Stepwise edits to a minibinder against a Sphingomonas STAS domain protein

The target is a STAS domain-containing protein from an unclassified Sphingomonas.

Target sequence: MNRNRFGVINLSPLSPDLGTDGGYMATEIRTAEAVTIQSVADLHAELSDGLAAGADIVIDASPIRAADLSFVQLVTAARIEAERRGTALTLAQPANAVLTALLDRAGFTAQPDPASAHFWFHGECPR

Starting binder sequence: QPDDFDFTLIDGVIKGKFMGRSYSIRLLKNISDDIKQQLLNIVDYQLEKKDSEKMKKAKKDVEEFIKKQ

Computed backbone of the complex, before any changes:
């Protein structure tokens, strides 16, 4: 097994045949730098495909430098759908400064339920 | 496709669809000016992409909501 040519074993990747080894299915979705009404359709398709496949989903939203309420609406809808299907939907990293400002100005940080606070901020609520 | 992700605003509630189901987010009463501009930009974009009576009503509802703020 050649994970790294410097002799460090990277334990993050699964084996090359990720199907039945370990019995775990996960999809990582890395967002674009802008996820607004003009571009949210791409993320919508990726989330829909992952949920329909029954995968656990990890969203890497760290690239975001512009977002609007369409992103928040889509992710909220996907969270509810994942819960209904019994799959996990998580962020790879806590919300960055752009997302935190959007969530705050739209009123989502004033009294978030514990699950939403953990989803967006990994326990570090900005208020 | 885009029909599964509509954005409408009724009585301070943003409604949309995802995977054939409707989902809602309620806005706070005293939203900031940048959120007001986002609402206008969103409905303008959606009306540009789908010029329908539904989207024309959605734009009017957003404009009325903003005026009441």
């Amino acid at each position: 097994m050649n994970r790294n040519r410097f002799g460090v074993i990277n334990l993050s990747p699964l084996s090359p045949d990720l199907g039945t080894d370990g019995g775990y299915m996960a999809t990582e979705i890395r967002t674009a730098e802008a996820v607004t009404i003009q571009s949210v359709a791409d993320l919508h398709a990726e989330l829909s495909d992952g949920l329909a496949a029954g995968a656990d989903i990890v969203i890497d939203a760290s690239p975001i430098r512009a977002a609007d309420l369409s992103f928040v609406q889509l992710v909220t809808a996907a969270r509810i759908e994942a819960e209904r299907r019994g799959t996990a939907l998580t962020l790879a990293q806590p919300a960055n400064a752009v997302l935190t400002a959007l969530l705050d100005r739209a009123g989502f940080t004033a009294q978030p339920d514990p699950a939403s606070a953990h989803f967006w901020f990994h326990g570090e609520c900005p208020r | 496709q885009p029909d599964d992700f509509d954005f409408t605003l009724i009585d301070g509630v943003i409604k949309g669809k995802f995977m054939g189901r409707s989902y809602s987010i309620r806005l706070l009463k005293n939203i900031s000016d940048d959120i007001k501009q986002q609402l206008l930009n969103i409905v303008d974009y959606q009306l540009e992409k789908k010029d329908s009576e539904k989207m024309k009503k959605a734009k009017k509802d957003v404009e009325e909501f903003i005026k009441k703020q």

Every structure and outcome described here is a model prediction, not an experimental result.

The first step combines F7I and I42V, and the binder is predicted to be far looser than the starting design. Binder Phe7, in the first strand, only grazes target Leu69, while Ile42, in the first helix, rests on target Ile37. Both replacements are smaller and may leave gaps, but the variant has no reliable pose in which to check this. The starting design remains the current lead.

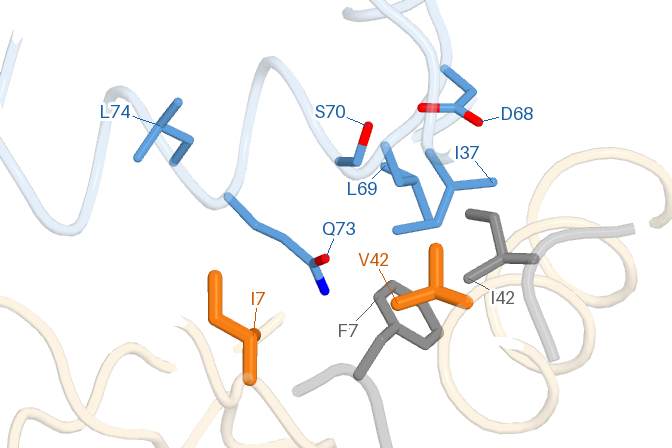
F7I and I42V near target Ile37, Leu69 and Gln73, with old side chains gray, new ones orange and target residues blue. Throughout, dashed lines are the polar contacts of just the one model drawn; the discussion ignores those that don't recur across predictions.

Swapped into the current lead, R21K, I42K and Q46P severely impair predicted binding. Binder Arg21, in the third strand, forms a salt bridge with target Glu81, and Ile42 and, faintly, Gln46 meet target Ile37. The variant cannot be placed with confidence. Proline lacks the backbone NH that helical hydrogen bonds use, so Q46P is a plausible cause, though it is not tested alone.

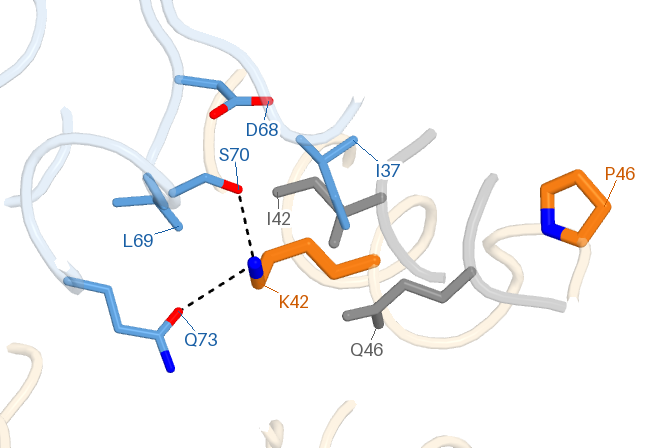
I42K and Q46P near target Ile37, Ser70 and Gln73.

Following I14V and Q38V, predicted binding is greatly reduced. Binder Ile14, in the second strand, lies against target Leu69. Gln38, in the first helix, touches target Asp68 and hydrogen-bonds to the Leu69 backbone. Valine shortens the first side chain and cannot make the second one's hydrogen bond, so both edits may weaken the hold around Leu69. No dependable pose emerges.

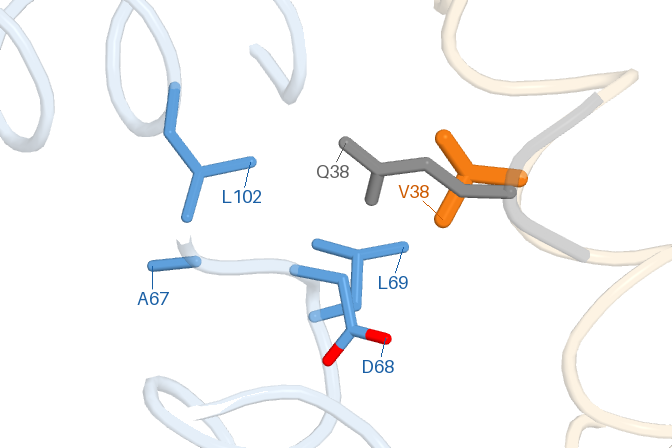
Q38V beside target Asp68 and Leu69.

The next step, I35R with Y45F and Q46M, is computed to be very unfavorable for binding. All three lie in the binder's first helix, where Ile35 meets target Arg105 and Ala106, Tyr45 covers target Ile37 and Gln38, and Gln46 skims Ile37. An arginine at 35 would bring positive charge close to Arg105, but without a settled pose, repulsion remains a conjecture.

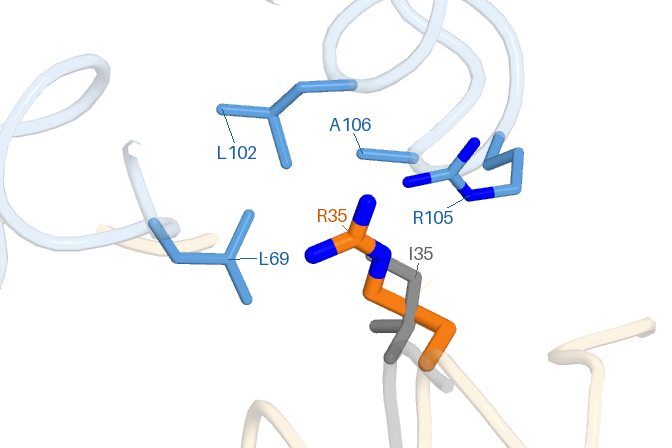
I35R near target Arg105 and Ala106, with the variant laid onto the earlier design's pose.

Next to the current lead, the F5Q and S32L variant is expected to bind worse. Binder Phe5, in a loop, nestles among target Ile37, Val40, His44, Ser70, Gln73 and Leu74, whereas the polar glutamine keeps no steady contact. Leu32, in another binder loop, strengthens a faint contact with target Arg105 and adds a hydrogen bond between their backbones. That gain apparently cannot repay emptying a largely nonpolar site.

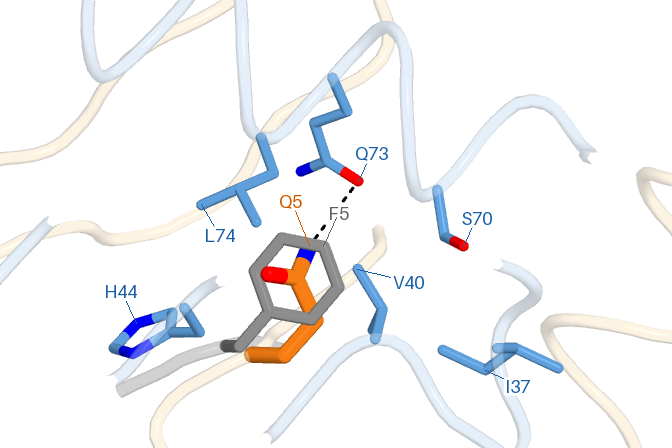
F5Q among target Ile37, Val40, His44 and Leu74.

A binder carrying K15Y and L28R outperforms the current lead in predicted binding. Binder position 15, in the second strand, only brushes target Gln73 as either residue. In a binder loop, Leu28 touches target Gly107. Arg28 keeps that contact, hydrogen-bonds to the backbone of target Asp104 and forms a backbone-to-backbone hydrogen bond with Ala106. These bonds may explain the gain, although the edits are not separated. Both are carried forward in the new current lead.

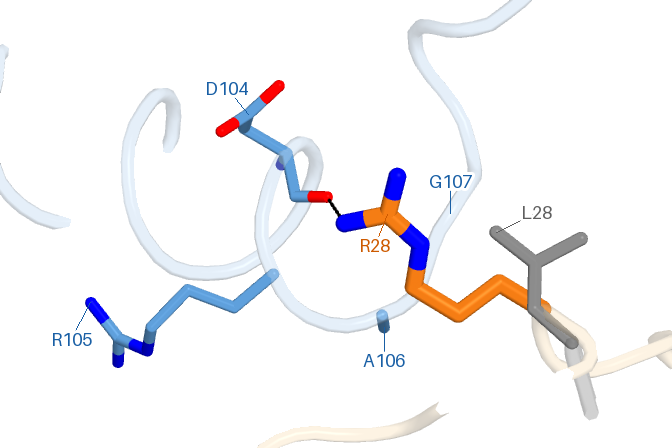
L28R beside target Asp104, Ala106 and Gly107.

With Y23N and R26L, both in the third strand, the binder is predicted to be looser than the current lead. Binder Asn23 still touches target Ala77, as the tyrosine does, and position 26 stays at the fringe near target Phe108. The contacts explain little, though asparagine offers much less surface than an aromatic ring.

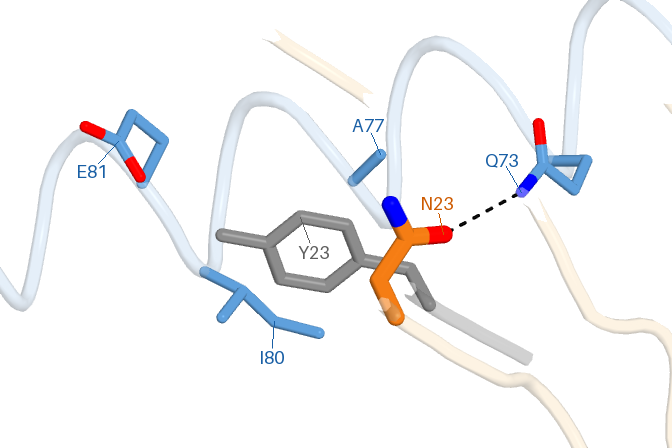
Y23N near target Gln73 and Ala77.

Introducing I25S and R26F into the same strand impairs modelled binding. Binder Ile25 fits against target Gln73, Thr76 and Phe108, while serine offers only a hydrogen bond to Gln73. Phe26 hardly reaches Phe108. Nearby, binder Leu27 leaves target Leu69, and Arg28 loses its hold on Ala106. A hydrogen bond seems a poor trade for this nonpolar packing.

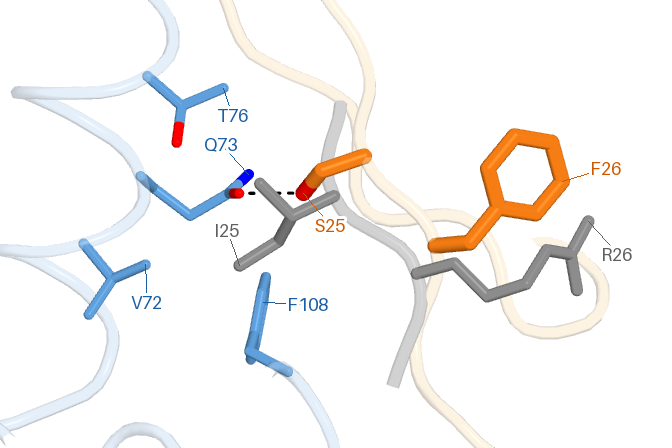
I25S and R26F near target Gln73, Thr76 and Phe108.

After R28E, L39V and Y45P, predicted binding falls sharply, and no credible pose remains. The edits reverse the binder's charge near target Asp104, shorten the helical residue that meets target Leu69, and put a proline into the helix opposite target Ile37 and Gln38. Any of these could contribute.

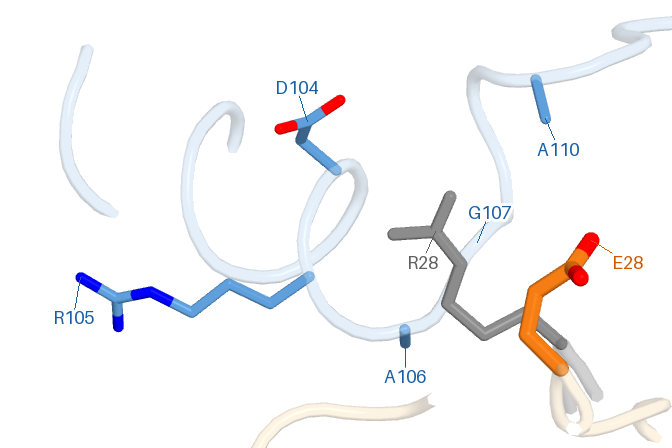
R28E near target Asp104, Ala106 and Gly107.

Pairing R28E with L39Q is likewise computed to be very unfavorable. Binder Glu28 retains contact with target Gly107 but loses the hydrogen bonds to Asp104 and Ala106. Binder Gln39 scarcely reaches target Leu69, and Leu27 leaves it too, although Ile35 gains contact there. A polar amide is probably a poor partner for Leu69, but the charge reversal may matter as well.

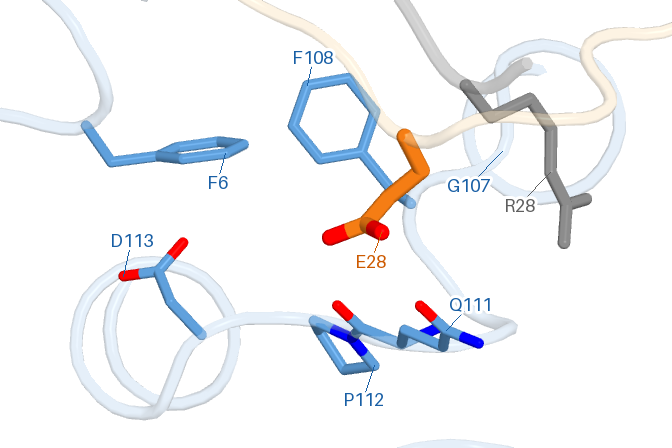
R28E near target Gly107 and Phe108, with the old binder laid onto the new pose.

Compared with the current lead, the R21D, I42K and Y45S variant is expected to bind about equally well. Binder Asp21 replaces the salt bridge to target Glu81 with a like-charge approach. Lys42 keeps target Ile37 and trades packing on Asp68 and Leu69 for hydrogen bonds to Ser70 and Gln73. Ser45 touches Ile37 but no longer target Gln38. Gains may offset losses, and the tolerance of Lys42 here adds to the suspicion on Q46P earlier. The edits are not kept.

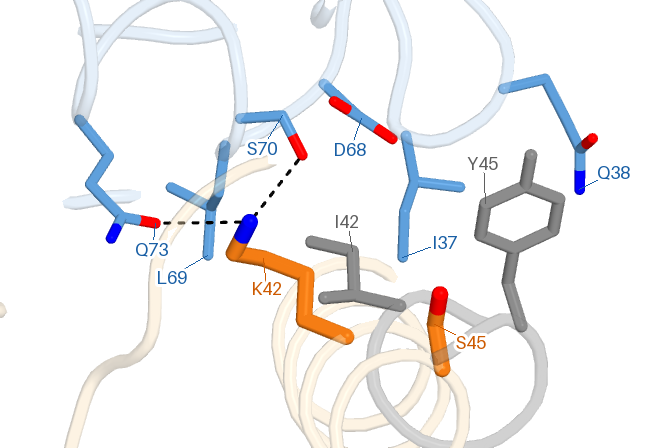
I42K and Y45S near target Ile37, Ser70 and Gln73.

A binder carrying R21K and R28Q roughly matches the current lead in predicted binding. Binder Lys21 preserves the salt bridge to target Glu81. Gln28 lies against target Gly107 and Phe108 without the arginine's hydrogen bonds, which suggests that those bonds are dispensable, or replaceable by packing. The current lead stands.

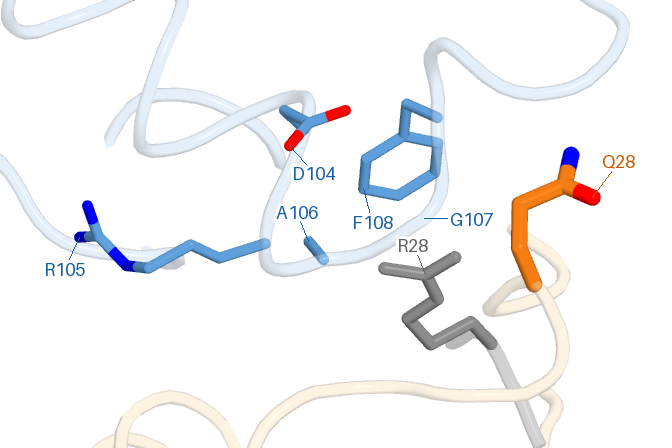
R28Q beside target Gly107 and Phe108.

With D6L, E64K and F65W, the binder is predicted to be far tighter than the current lead. Binder Leu6, in a loop, just reaches target Gln73, where the aspartate has no steady contact. Positions 64 and 65, in the second helix, make no steady target contact before or after. Elsewhere, binder Pro2 gains target Ala41, Phe5 gains Val40, and Ile42 exchanges Asp68 for Ser70. Direct contacts do not explain so large a gain, which may reflect a better seated loop or a steadier fold. All three edits enter the current lead.

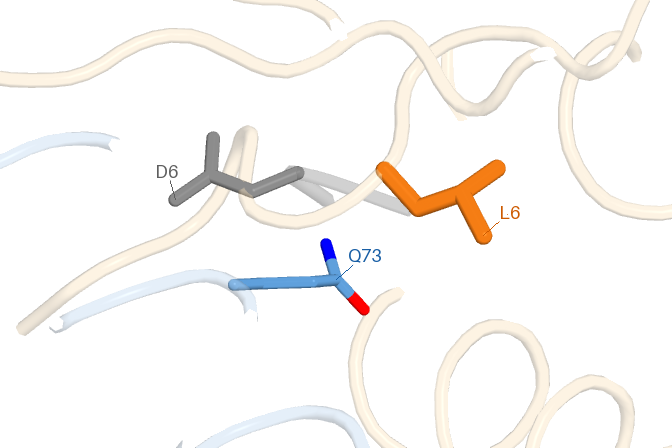
D6L beside target Gln73.

Swapped into this current lead, Y23F and L39V severely impair modelled binding. Binder Tyr23 now hydrogen-bonds to target Gln73, and phenylalanine keeps the packing on Gln73 and Ala77 but loses that bond. Binder Val39 all but loses target Leu69. Either edit could be responsible, though every variant that replaces Leu39 has a much poorer prediction.

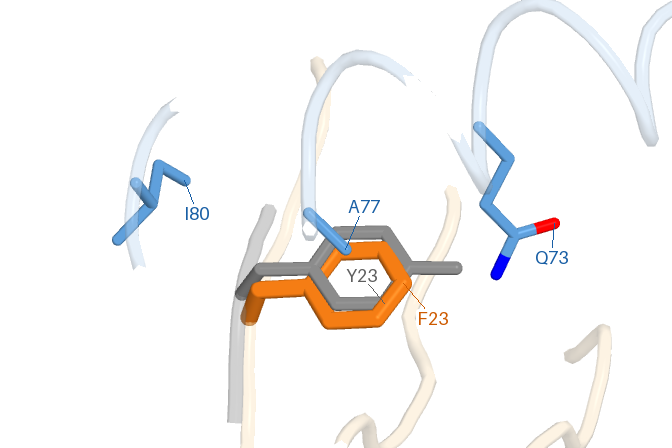
Y23F near target Gln73 and Ala77.

Following F5L, R26K and Y45F, predicted binding is essentially unaltered. Binder Leu5 covers less than the phenylalanine but keeps target Ser70 and Leu74, along with a hydrogen bond from its backbone to Gln73. Lys26 stays peripheral, and Phe45 meets target Ile37 and Gln38 as tyrosine does. Set beside F5Q, this suggests that position 5 needs nonpolar character more than a ring. The edits are not kept.

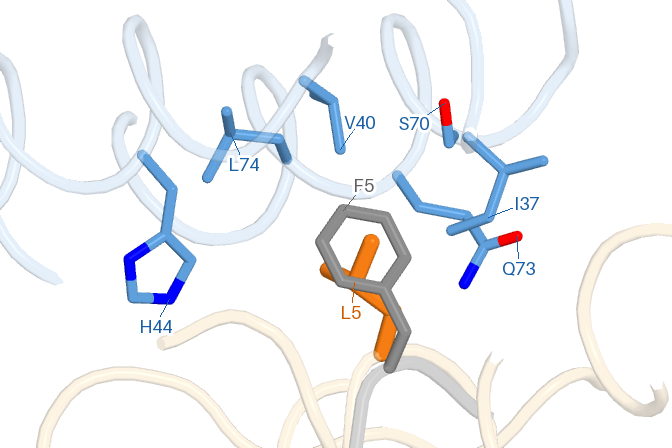
F5L among target His44, Ser70, Gln73 and Leu74.

The combination of F18A and Y23I is computed to be unfavorable for binding. Binder Phe18, in the second strand, sits between two target helices, touching His44, Leu47, Leu51, Leu74, Ala77, Ala78 and Glu81. Alanine retains only Leu74. Binder Ile23 adds target Thr76 but loses the hydrogen bond to Gln73. Binder Met19 gains target His44 and Leu47, perhaps partly filling the vacated space.

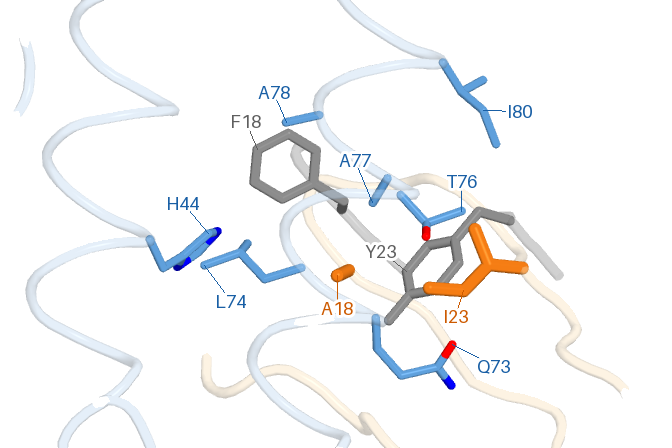
F18A and Y23I near target His44, Gln73, Leu74 and Ala77.

Next to the current lead, the R26Q, L27V and Q38P variant is expected to bind far worse, and its pose is unresolved. Binder Arg26 and Leu27 have only glancing target contacts to lose. Proline at 38 cannot supply the side-chain hydrogen bond to the target's Leu69 backbone and may distort the helix, making it the likeliest cause.

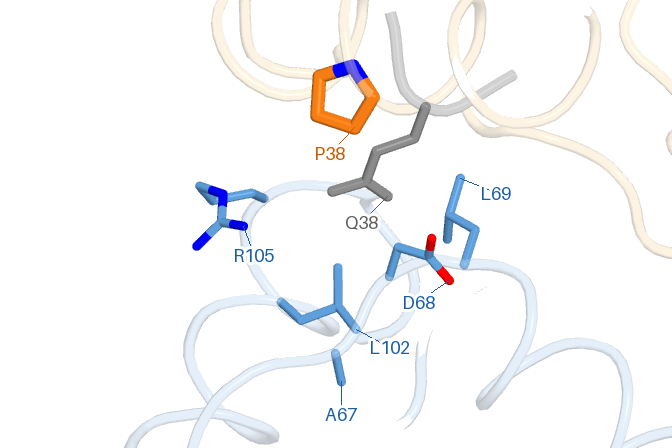
Q38P beside target Asp68 and Leu69.

The best design overall carries D6L, K15Y, L28R, E64K and F65W. It is predicted to bind far better than the starting design, with a confidently modelled interface.

Final binder sequence: QPDDFLFTLIDGVIYGKFMGRSYSIRLRKNISDDIKQQLLNIVDYQLEKKDSEKMKKAKKDVEKWIKKQ

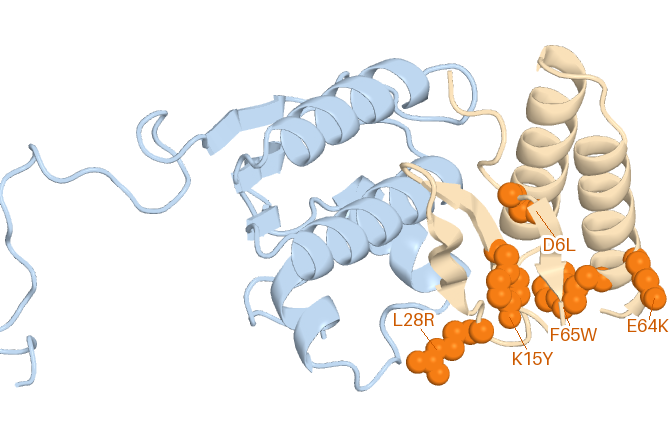
The final complex, with the target pale blue, the binder pale orange and side chains that differ from the start as orange spheres.

The predictions favor a binder that covers this target's nonpolar patches: a large hydrophobic residue at binder position 18 between the helices, phenylalanine or leucine at 5 against target Leu74, isoleucine at 25 against Thr76 and Phe108, isoleucine at 35 against Ala106, and leucine at 39 against Leu69. They also favor keeping binder Tyr23 and Gln38, which hydrogen-bond to target Gln73 and the Leu69 backbone. Binder Leu6, Lys64 and Trp65 are favored as a set, as are Tyr15 and Arg28, although Arg28 retains only its Gly107 contact in the final model.

Binder positions 21, 26, 42 and 45 tolerate some substitutions, and 28 accepts glutamine. Because the edits come in groups, individual roles remain inferences. With that caution, the predictions argue against proline in the first helix, glutamate at 28, arginine at 35, a polar residue at 5, and smaller or polar replacements at 18, 25 and 39.